# Designing a minibinder against a Lacticaseibacillus DUF2507 protein

The target is a DUF2507 domain-containing protein from Lacticaseibacillus.

Target sequence: MADAQYTNLINTEESTPYFGQMMLRDVMIPQLLGQNTSGIMYFAGRDLAVKLPVGDERIPELFAALGLGTLQIGKIKTKLRNYTLSGTPVTTRIKNFKDADFQFEAGLLAQLIQQVLGMTTEAASKVDRHAGTVDFIVSIDPSEEQTIISATRRDRG

Starting binder sequence: SKKERLKKKLEQLKKLLEDKDFESDKSQKKFIKLFTKVLKEMNFEQKLKFLEAFIGSDYKEMRKRLKELIEEMIKEI

Modelled complex:
Amino acid sequence: MADAQYTNLINTEESTPYFGQMMLRDVMIPQLLGQNTSGIMYFAGRDLAVKLPVGDERIPELFAALGLGTLQIGKIKTKLRNYTLSGTPVTTRIKNFKDADFQFEAGLLAQLIQQVLGMTTEAASKVDRHAGTVDFIVSIDPSEEQTIISATRRDRG
Amino acid sequence: SKKERLKKKLEQLKKLLEDKDFESDKSQKKFIKLFTKVLKEMNFEQKLKFLEAFIGSDYKEMRKRLKELIEEMIKEI
Repeated sequence: MADAQYTNLINTEESTPYFGQMMLRDVMIPQLLGQNTSGIMYFAGRDLAVKLPVGDERIPELFAALGLGTLQIGKIKTKLRNYTLSGTPVTTRIKNFKDADFQFEAGLLAQLIQQVLGMTTEAASKVDRHAGTVDFIVSIDPSEEQTIISATRRDRG
Repeated sequence: SKKERLKKKLEQLKKLLEDKDFESDKSQKKFIKLFTKVLKEMNFEQKLKFLEAFIGSDYKEMRKRLKELIEEMIKEI
């Protein structure tokens, strides 16, 4: 169910500058979490999606509102989807960190799609350093059922 | 000494934050490299204060708060 606290936070006009975002994401968090950072961030992204459900067509709006970048929807097939993430939040991290990964974004995207479709969904990411973008390959298994979480939930706390 | 080397790094970080060219890629890459080294010397309370400073919404206020935290560390040496 959507968490009112999270919904209120995402609707604020305040956002962290790109410098602060990358210092948190690529410096502070890895120092605190160590070699487990990528795996933890993937599931942190999935957990956030549960708290901020949106419909398929609004996923790019959520990415923009979260300051993650501009998400472009590519090919959509029954078992496979392609997305590309671009913009200053992406290029800032790529140009400053050779090992920057986008596991948080991959997990968020995978879970948002999974909870709309009700099918097991995973995402892999590939950084294109020349283009300054990230490609997501989203795999969907129609044979494995999952919980659907609706963006139209009632506004009860 | 180790304390003198840390103090020099902290002074360099402060100078970078005061530089009118801080927003340039070159200055930020220098800051990132140097800050990562200093971060290894921080206790948990110091790390939390810096983490909170990076959350800020105003770039000017962020730089000011970071400078204040660096000055606090210099005084504690």

All structures and outcomes here come from computer prediction rather than measurement, and real binding may differ.

## L51V

L51, in the binder's third helix, rests against the target's L24 and M28. Would L51V be a predicted gain or loss for binding?

A large gain. V51 touches the same two residues, so the contacts alone do not explain the change. The shorter side chain may let the helix settle more comfortably against this hydrophobic surface. This variant becomes the parent, the design on which further substitutions are made.

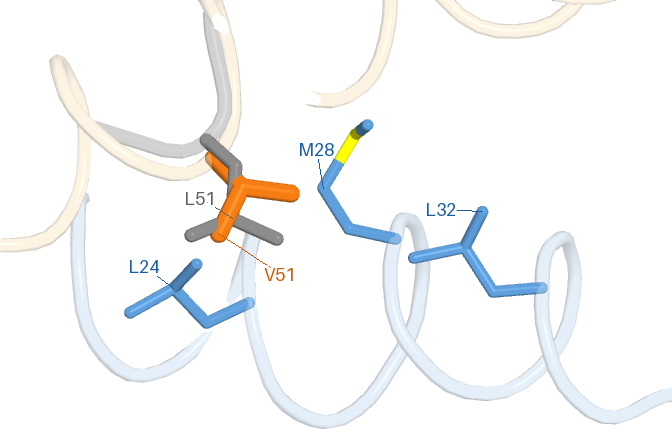
L51V beside the target's L24, M28 and L32, with the old side chain gray, the new one orange and target residues blue. In every panel, a dashed line is a polar contact in that particular model; the discussion ignores those that don't recur across predictions.

## D25F/M62R

The binder's D25, in helix 2, forms a salt bridge with the target's K95, while M62, in helix 4, lies against the target's P17, F19 and G20. Is D25F/M62R expected to weaken or strengthen the binder's grip?

The predicted grip weakens greatly, and the model finds no reliable bound arrangement. One substitution removes a charge pair and the other brings a charge to a nonpolar patch. Either could be responsible, and the parent keeps D25 and M62.

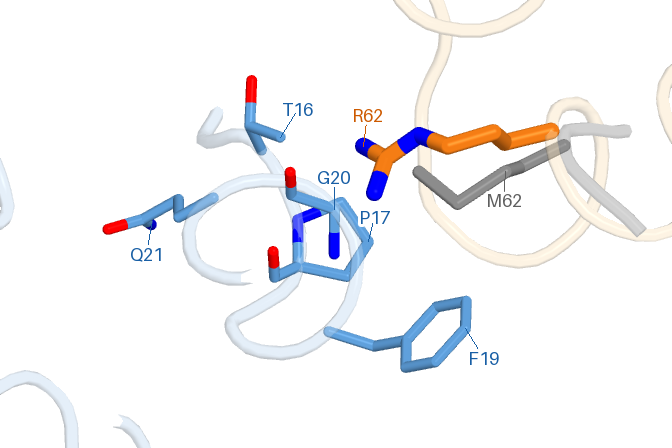
M62R, with the variant overlaid on the parent's pose, near the target's T16, P17, F19, G20 and Q21.

## V51F

The parent's V51 contacts the target's L24 and M28. Should V51F be classed as enhancing, reducing or neutral for predicted affinity?

It reduces predicted affinity. F51 keeps both contacts and also reaches the target's I29 and L32, so touching more residues is not necessarily better. Since valine outperforms both leucine and phenylalanine, the site probably suits a compact side chain. V51 stays.

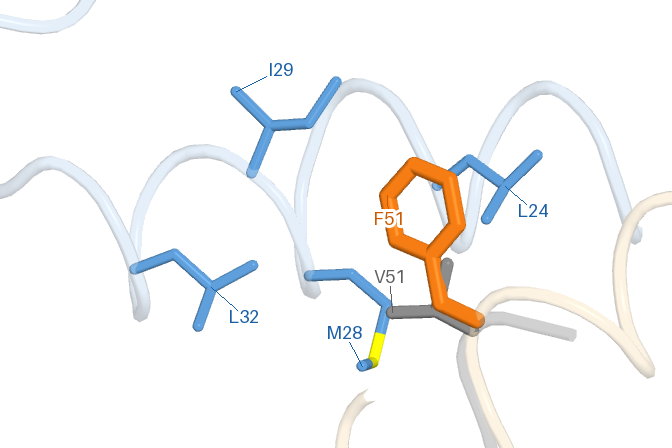
V51F with the target's L24, M28, I29 and L32.

## G56A

G56, in the loop after the binder's third helix, only grazes the target's T16 and P17. Is the G56A variant predicted to bind more strongly?

Yes, it appears stronger in the model. A56 still makes little contact. Elsewhere, the binder's I32 gains the target's F19, while the binder's F54 and M62 lose the target's L24 and G20, respectively. These shifts offer no clear explanation, though alanine may steady the loop by restricting its backbone. G56A joins L51V in the parent.

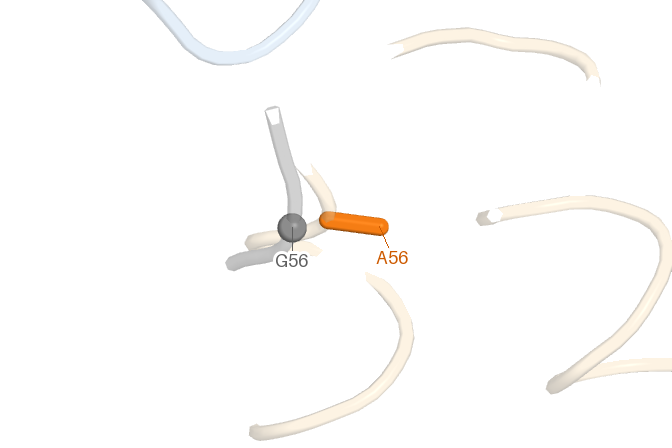
G56A, with no target residue near enough to be drawn.

## D58S

The binder's loop residue D58 brushes the target's P17. Would the D58S variant be expected to bind better or worse than the parent?

Neither: predicted binding is about the same. S58 brushes P17 just as lightly, suggesting that the negative charge matters little here. The parent retains D58.

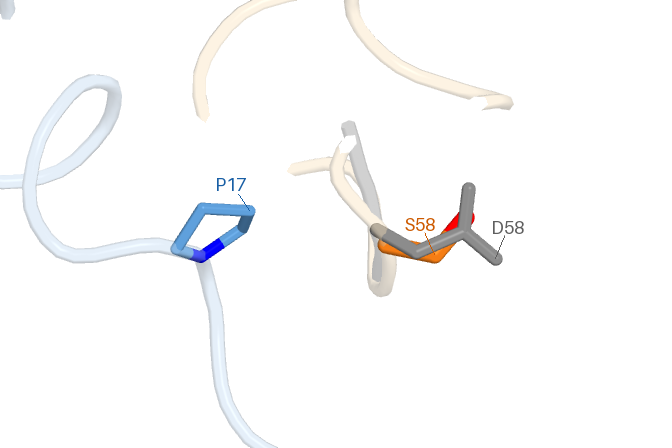
D58S next to the target's P17.

## L39V/E61K

L39, in the binder's second helix, touches the target's V27, M28 and Q31. E61, in helix 4, has no lasting target contact. In which direction, if any, does L39V/E61K move computed binding?

Upward: computed binding improves. V39 keeps M28 and Q31 but gives up V27, and K61 also lacks a steady partner. In the binder's third helix, K47 and F50 gain the target's M28, and L48 gains its L32. A smaller residue at 39 may let that helix approach, but the charge reversal could also contribute, so neither substitution can take the credit alone. Both pass into the parent.

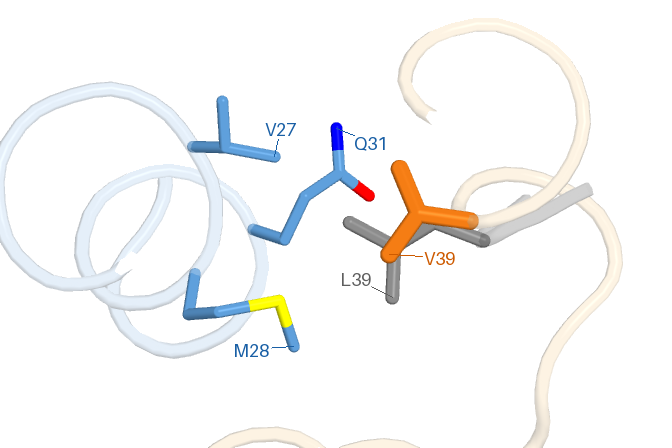
L39V with the target's V27, M28 and Q31.

## F35L

F35, in the binder's second helix, spans the target's M23, V27 and M28. Does the model count F35L as a gain or a loss for binding?

A large predicted loss. L35 reaches only M23, and a new contact between the binder's I32 and that same methionine does not compensate. Leucine is hydrophobic too, but it apparently lacks the breadth to cover all three residues. F35 stays.

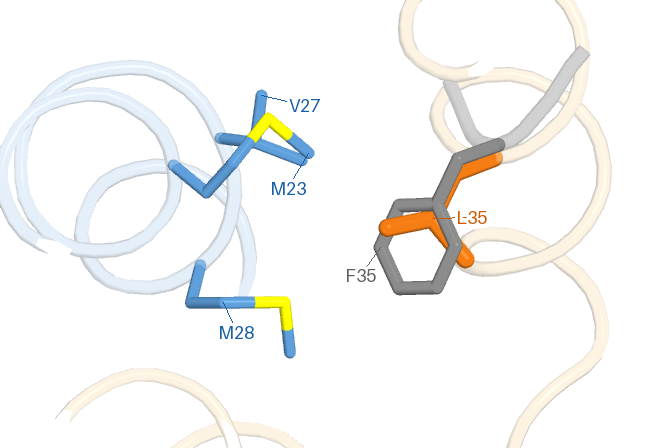
F35L with the target's M23, V27 and M28.

## Q28G/I32F

In the binder's second helix, Q28 leans on the target's F19, and I32 nestles among the target's F19, M22, N96 and F97. Does Q28G/I32F loosen or tighten the predicted grip?

It loosens the predicted grip severely, leaving no trustworthy model of the complex. Glycine removes a side chain and tends to destabilize helices, while phenylalanine may crowd the space that isoleucine fills. Their effects cannot be separated, and neither is carried forward.

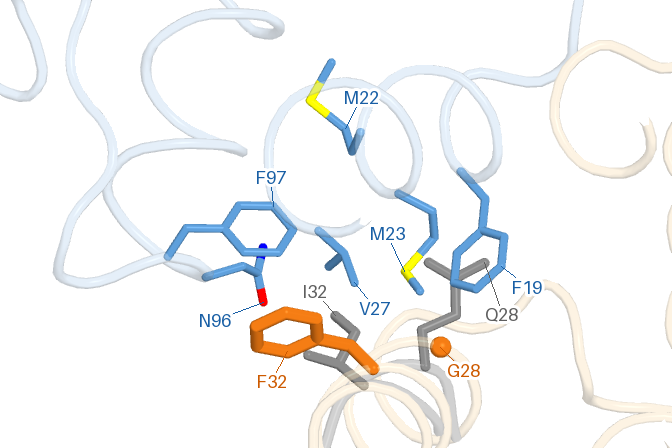
Q28G/I32F with the target's F19, M22, M23, V27, N96 and F97.

## Y59M

Y59, in the binder's fourth helix, covers the target's P17 and F19. Is Y59M affinity-enhancing, affinity-reducing or neutral in the model?

Its computed effect is neutral. M59 holds both contacts, and the binder's F54 regains the target's L24. A flexible nonpolar side chain seems to serve here as well as tyrosine's ring and hydroxyl. The parent keeps Y59.

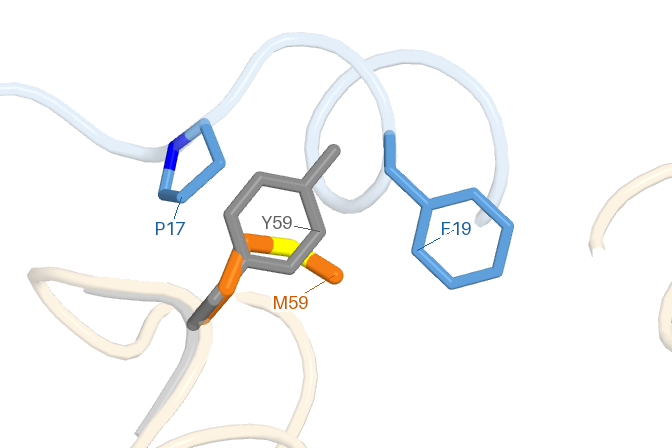
Y59M with the target's P17 and F19.

## I55L

I55, at the end of the binder's third helix, forms a backbone hydrogen bond with the target's T16. Is stronger binding predicted for I55L?

No, predicted binding is comparable. L55 preserves the hydrogen bond and adds contact with the target's L24, to no evident benefit. A bond made through the backbone can plausibly survive a change of side chain. I55 remains.

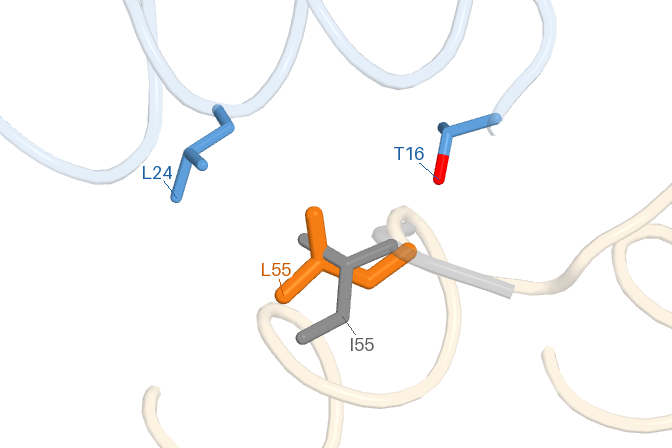
I55L with the target's T16 and L24.

## I55T

I55T puts a smaller, polar side chain on the same binder residue, whose backbone bonds to the target's T16. Should this variant bind better or worse than the parent, according to the model?

It is expected to bind about equally well. T55 keeps the hydrogen bond and touches the target's L24, as does the binder's F54, while the binder's L48 loses the target's L32. With three residues performing alike, the backbone probably matters more than the side chain. The parent is unchanged.

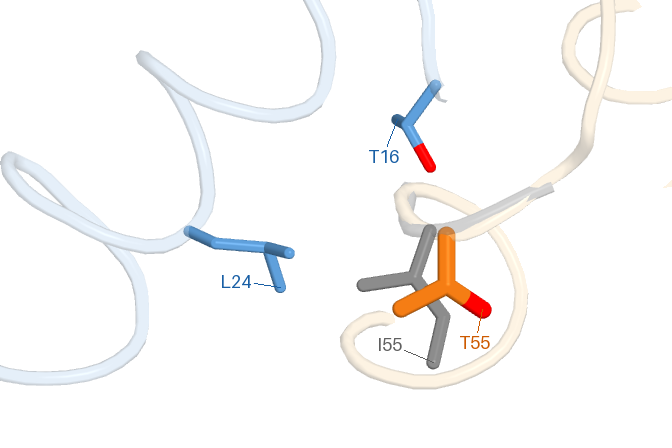
I55T with the target's T16 and L24.

## F44L

F44, early in the binder's third helix, sits against the target's L32. Which way does predicted binding shift with F44L?

It shifts in neither direction. L44 only skims L32, which suggests that this contact contributes little. The parent keeps F44.

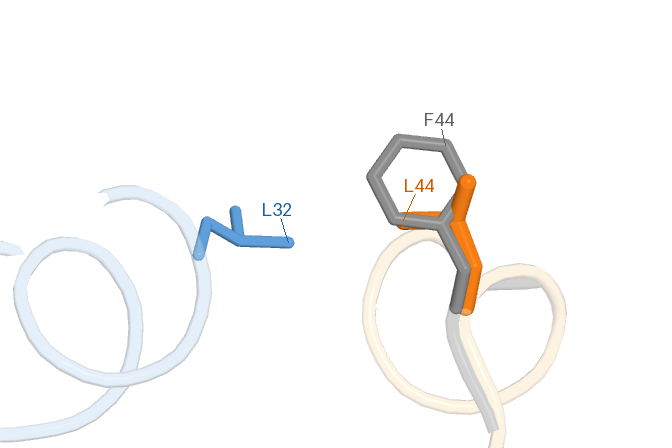
F44L next to the target's L32.

## F22L

F22, in a loop before the binder's second helix, meets the target's F19. Would F22L bring a gain or a loss in modelled binding?

Neither one. L22 still meets F19, and the binder's I32 picks up the target's M23. Nonpolar contact seems sufficient here, with no need to pair two aromatic rings. The substitution is not carried forward.

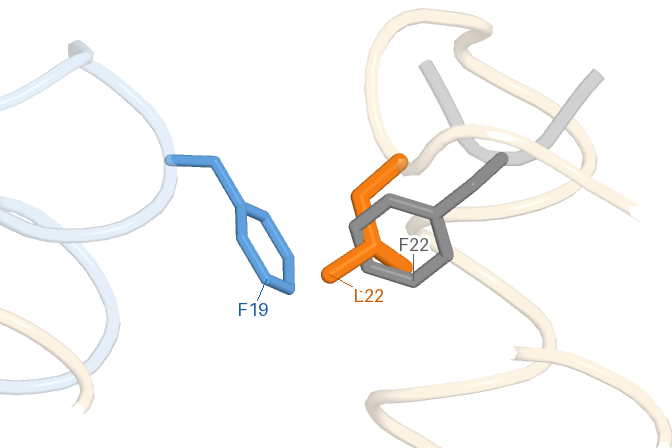
F22L next to the target's F19.

## F54L

F54, in the binder's third helix, lies across the target's G20, M23 and M28. Is the grip predicted to be weaker or stronger with F54L?

The predicted grip is weaker, although L54 touches the same three residues. The binder's I32 gains the target's M23, and the binder's K29 loses a hydrogen bond to the target's N96. A flat ring may fill the space over glycine, which has no side chain, better than leucine does. F54 stays.

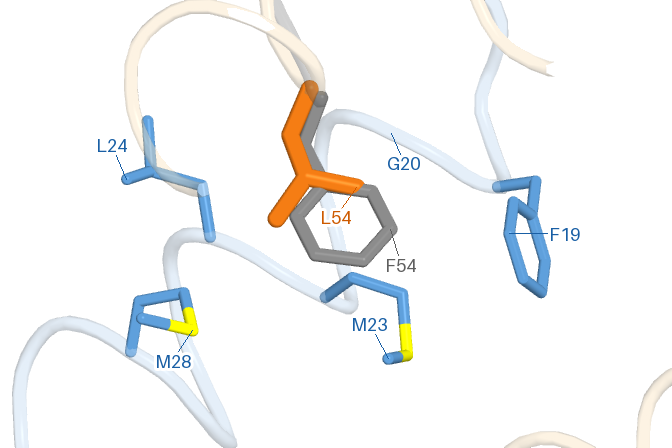
F54L with the target's F19, G20, M23, L24 and M28.

## F22L/F35D

The binder's F22 contacts the target's F19, and its F35 covers the target's M23, V27 and M28. Does F22L/F35D enhance predicted affinity, reduce it or leave it alone?

It greatly reduces predicted affinity, and no dependable binding pose emerges. Because F22L alone is neutral on this parent, F35D is the likely cause. Aspartate both removes the broad ring and places a charge against hydrophobic side chains. The parent retains both phenylalanines.

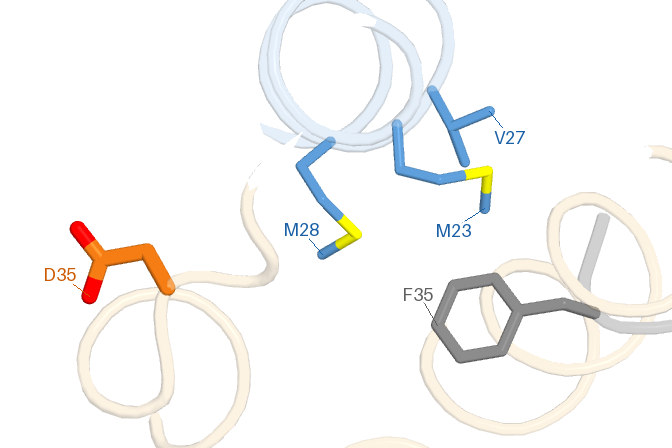
F35D, with the variant overlaid on the parent's pose, near the target's M23, V27 and M28.

## D58F

The binder's D58 makes only glancing contact with the target's P17. Does the model predict tighter binding for D58F?

No, predicted binding is far weaker, and the binder cannot be placed with confidence. Serine is tolerated here, so the lost charge is an unlikely explanation. A bulky hydrophobic ring may clash with the target or disturb the binder's loop. D58 stays.

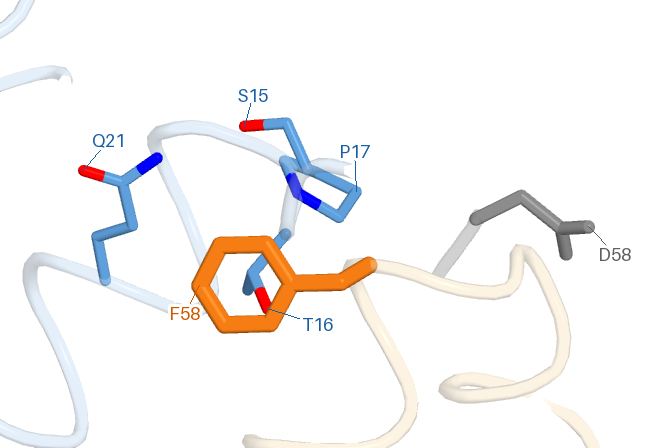
D58F, with the variant overlaid on the parent's pose, near the target's S15, T16, P17 and Q21.

## F31M

F31, in the binder's second helix, bridges the target's F19 and M23. Would F31M give better or worse predicted binding than the parent?

Worse, in the model. M31 keeps F19 but loses M23. The binder's F35 also loses the target's V27 and M28, and the binder's K47 loses the target's Q31. The rigid ring may therefore help seat neighboring parts of the interface as well. F31 stays.

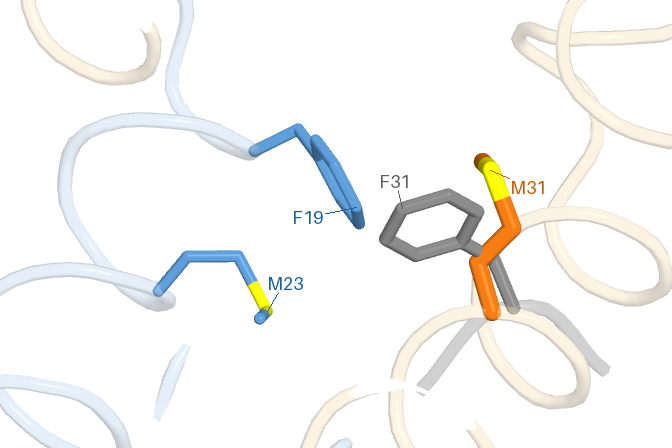
F31M with the target's F19 and M23.

## What this target wants from a binder

The best design carries L39V/L51V/G56A/E61K and is predicted to bind far better than the starting binder, with a confidently modelled interface.

Final binder sequence: SKKERLKKKLEQLKKLLEDKDFESDKSQKKFIKLFTKVVKEMNFEQKLKFVEAFIASDYKKMRKRLKELIEEMIKEI

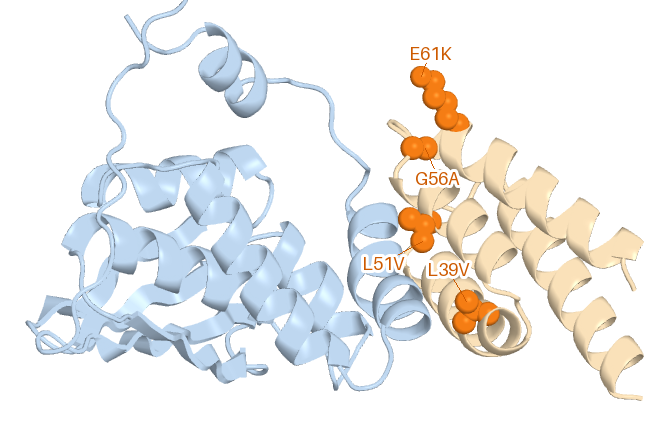
The final complex, with the target pale blue, the binder pale orange and the side chains that differ from the start as orange spheres.

The predictions favor close coverage of the target's hydrophobic helical surface, from F19 through M23, L24 and V27 to M28. Phenylalanines at binder positions 31, 35 and 54 appear to carry this interface, with F35 especially sensitive. Beside them, the model prefers compact valine at 51 and alanine in the loop at 56. Valine at 39 and lysine at 61 are favored as a pair.

The best design also keeps the binder's Q28, I32 and M62 around the target's F19. Its polar links run from binder D25 to target K95, binder K29 to target N96, and the backbone of binder residues 55 and 56 to target T16. The individual value of these contacts is not established. Binder positions 22, 44 and 59 accept the other nonpolar residues tried, 55 accepts leucine or threonine, and 58 accepts serine, all without predicted gain.

The predictions argue against replacing the three central rings with smaller or more flexible side chains, putting a negative charge at 35, adding bulk at 51 or 58, and making the D25F/M62R or Q28G/I32F combinations.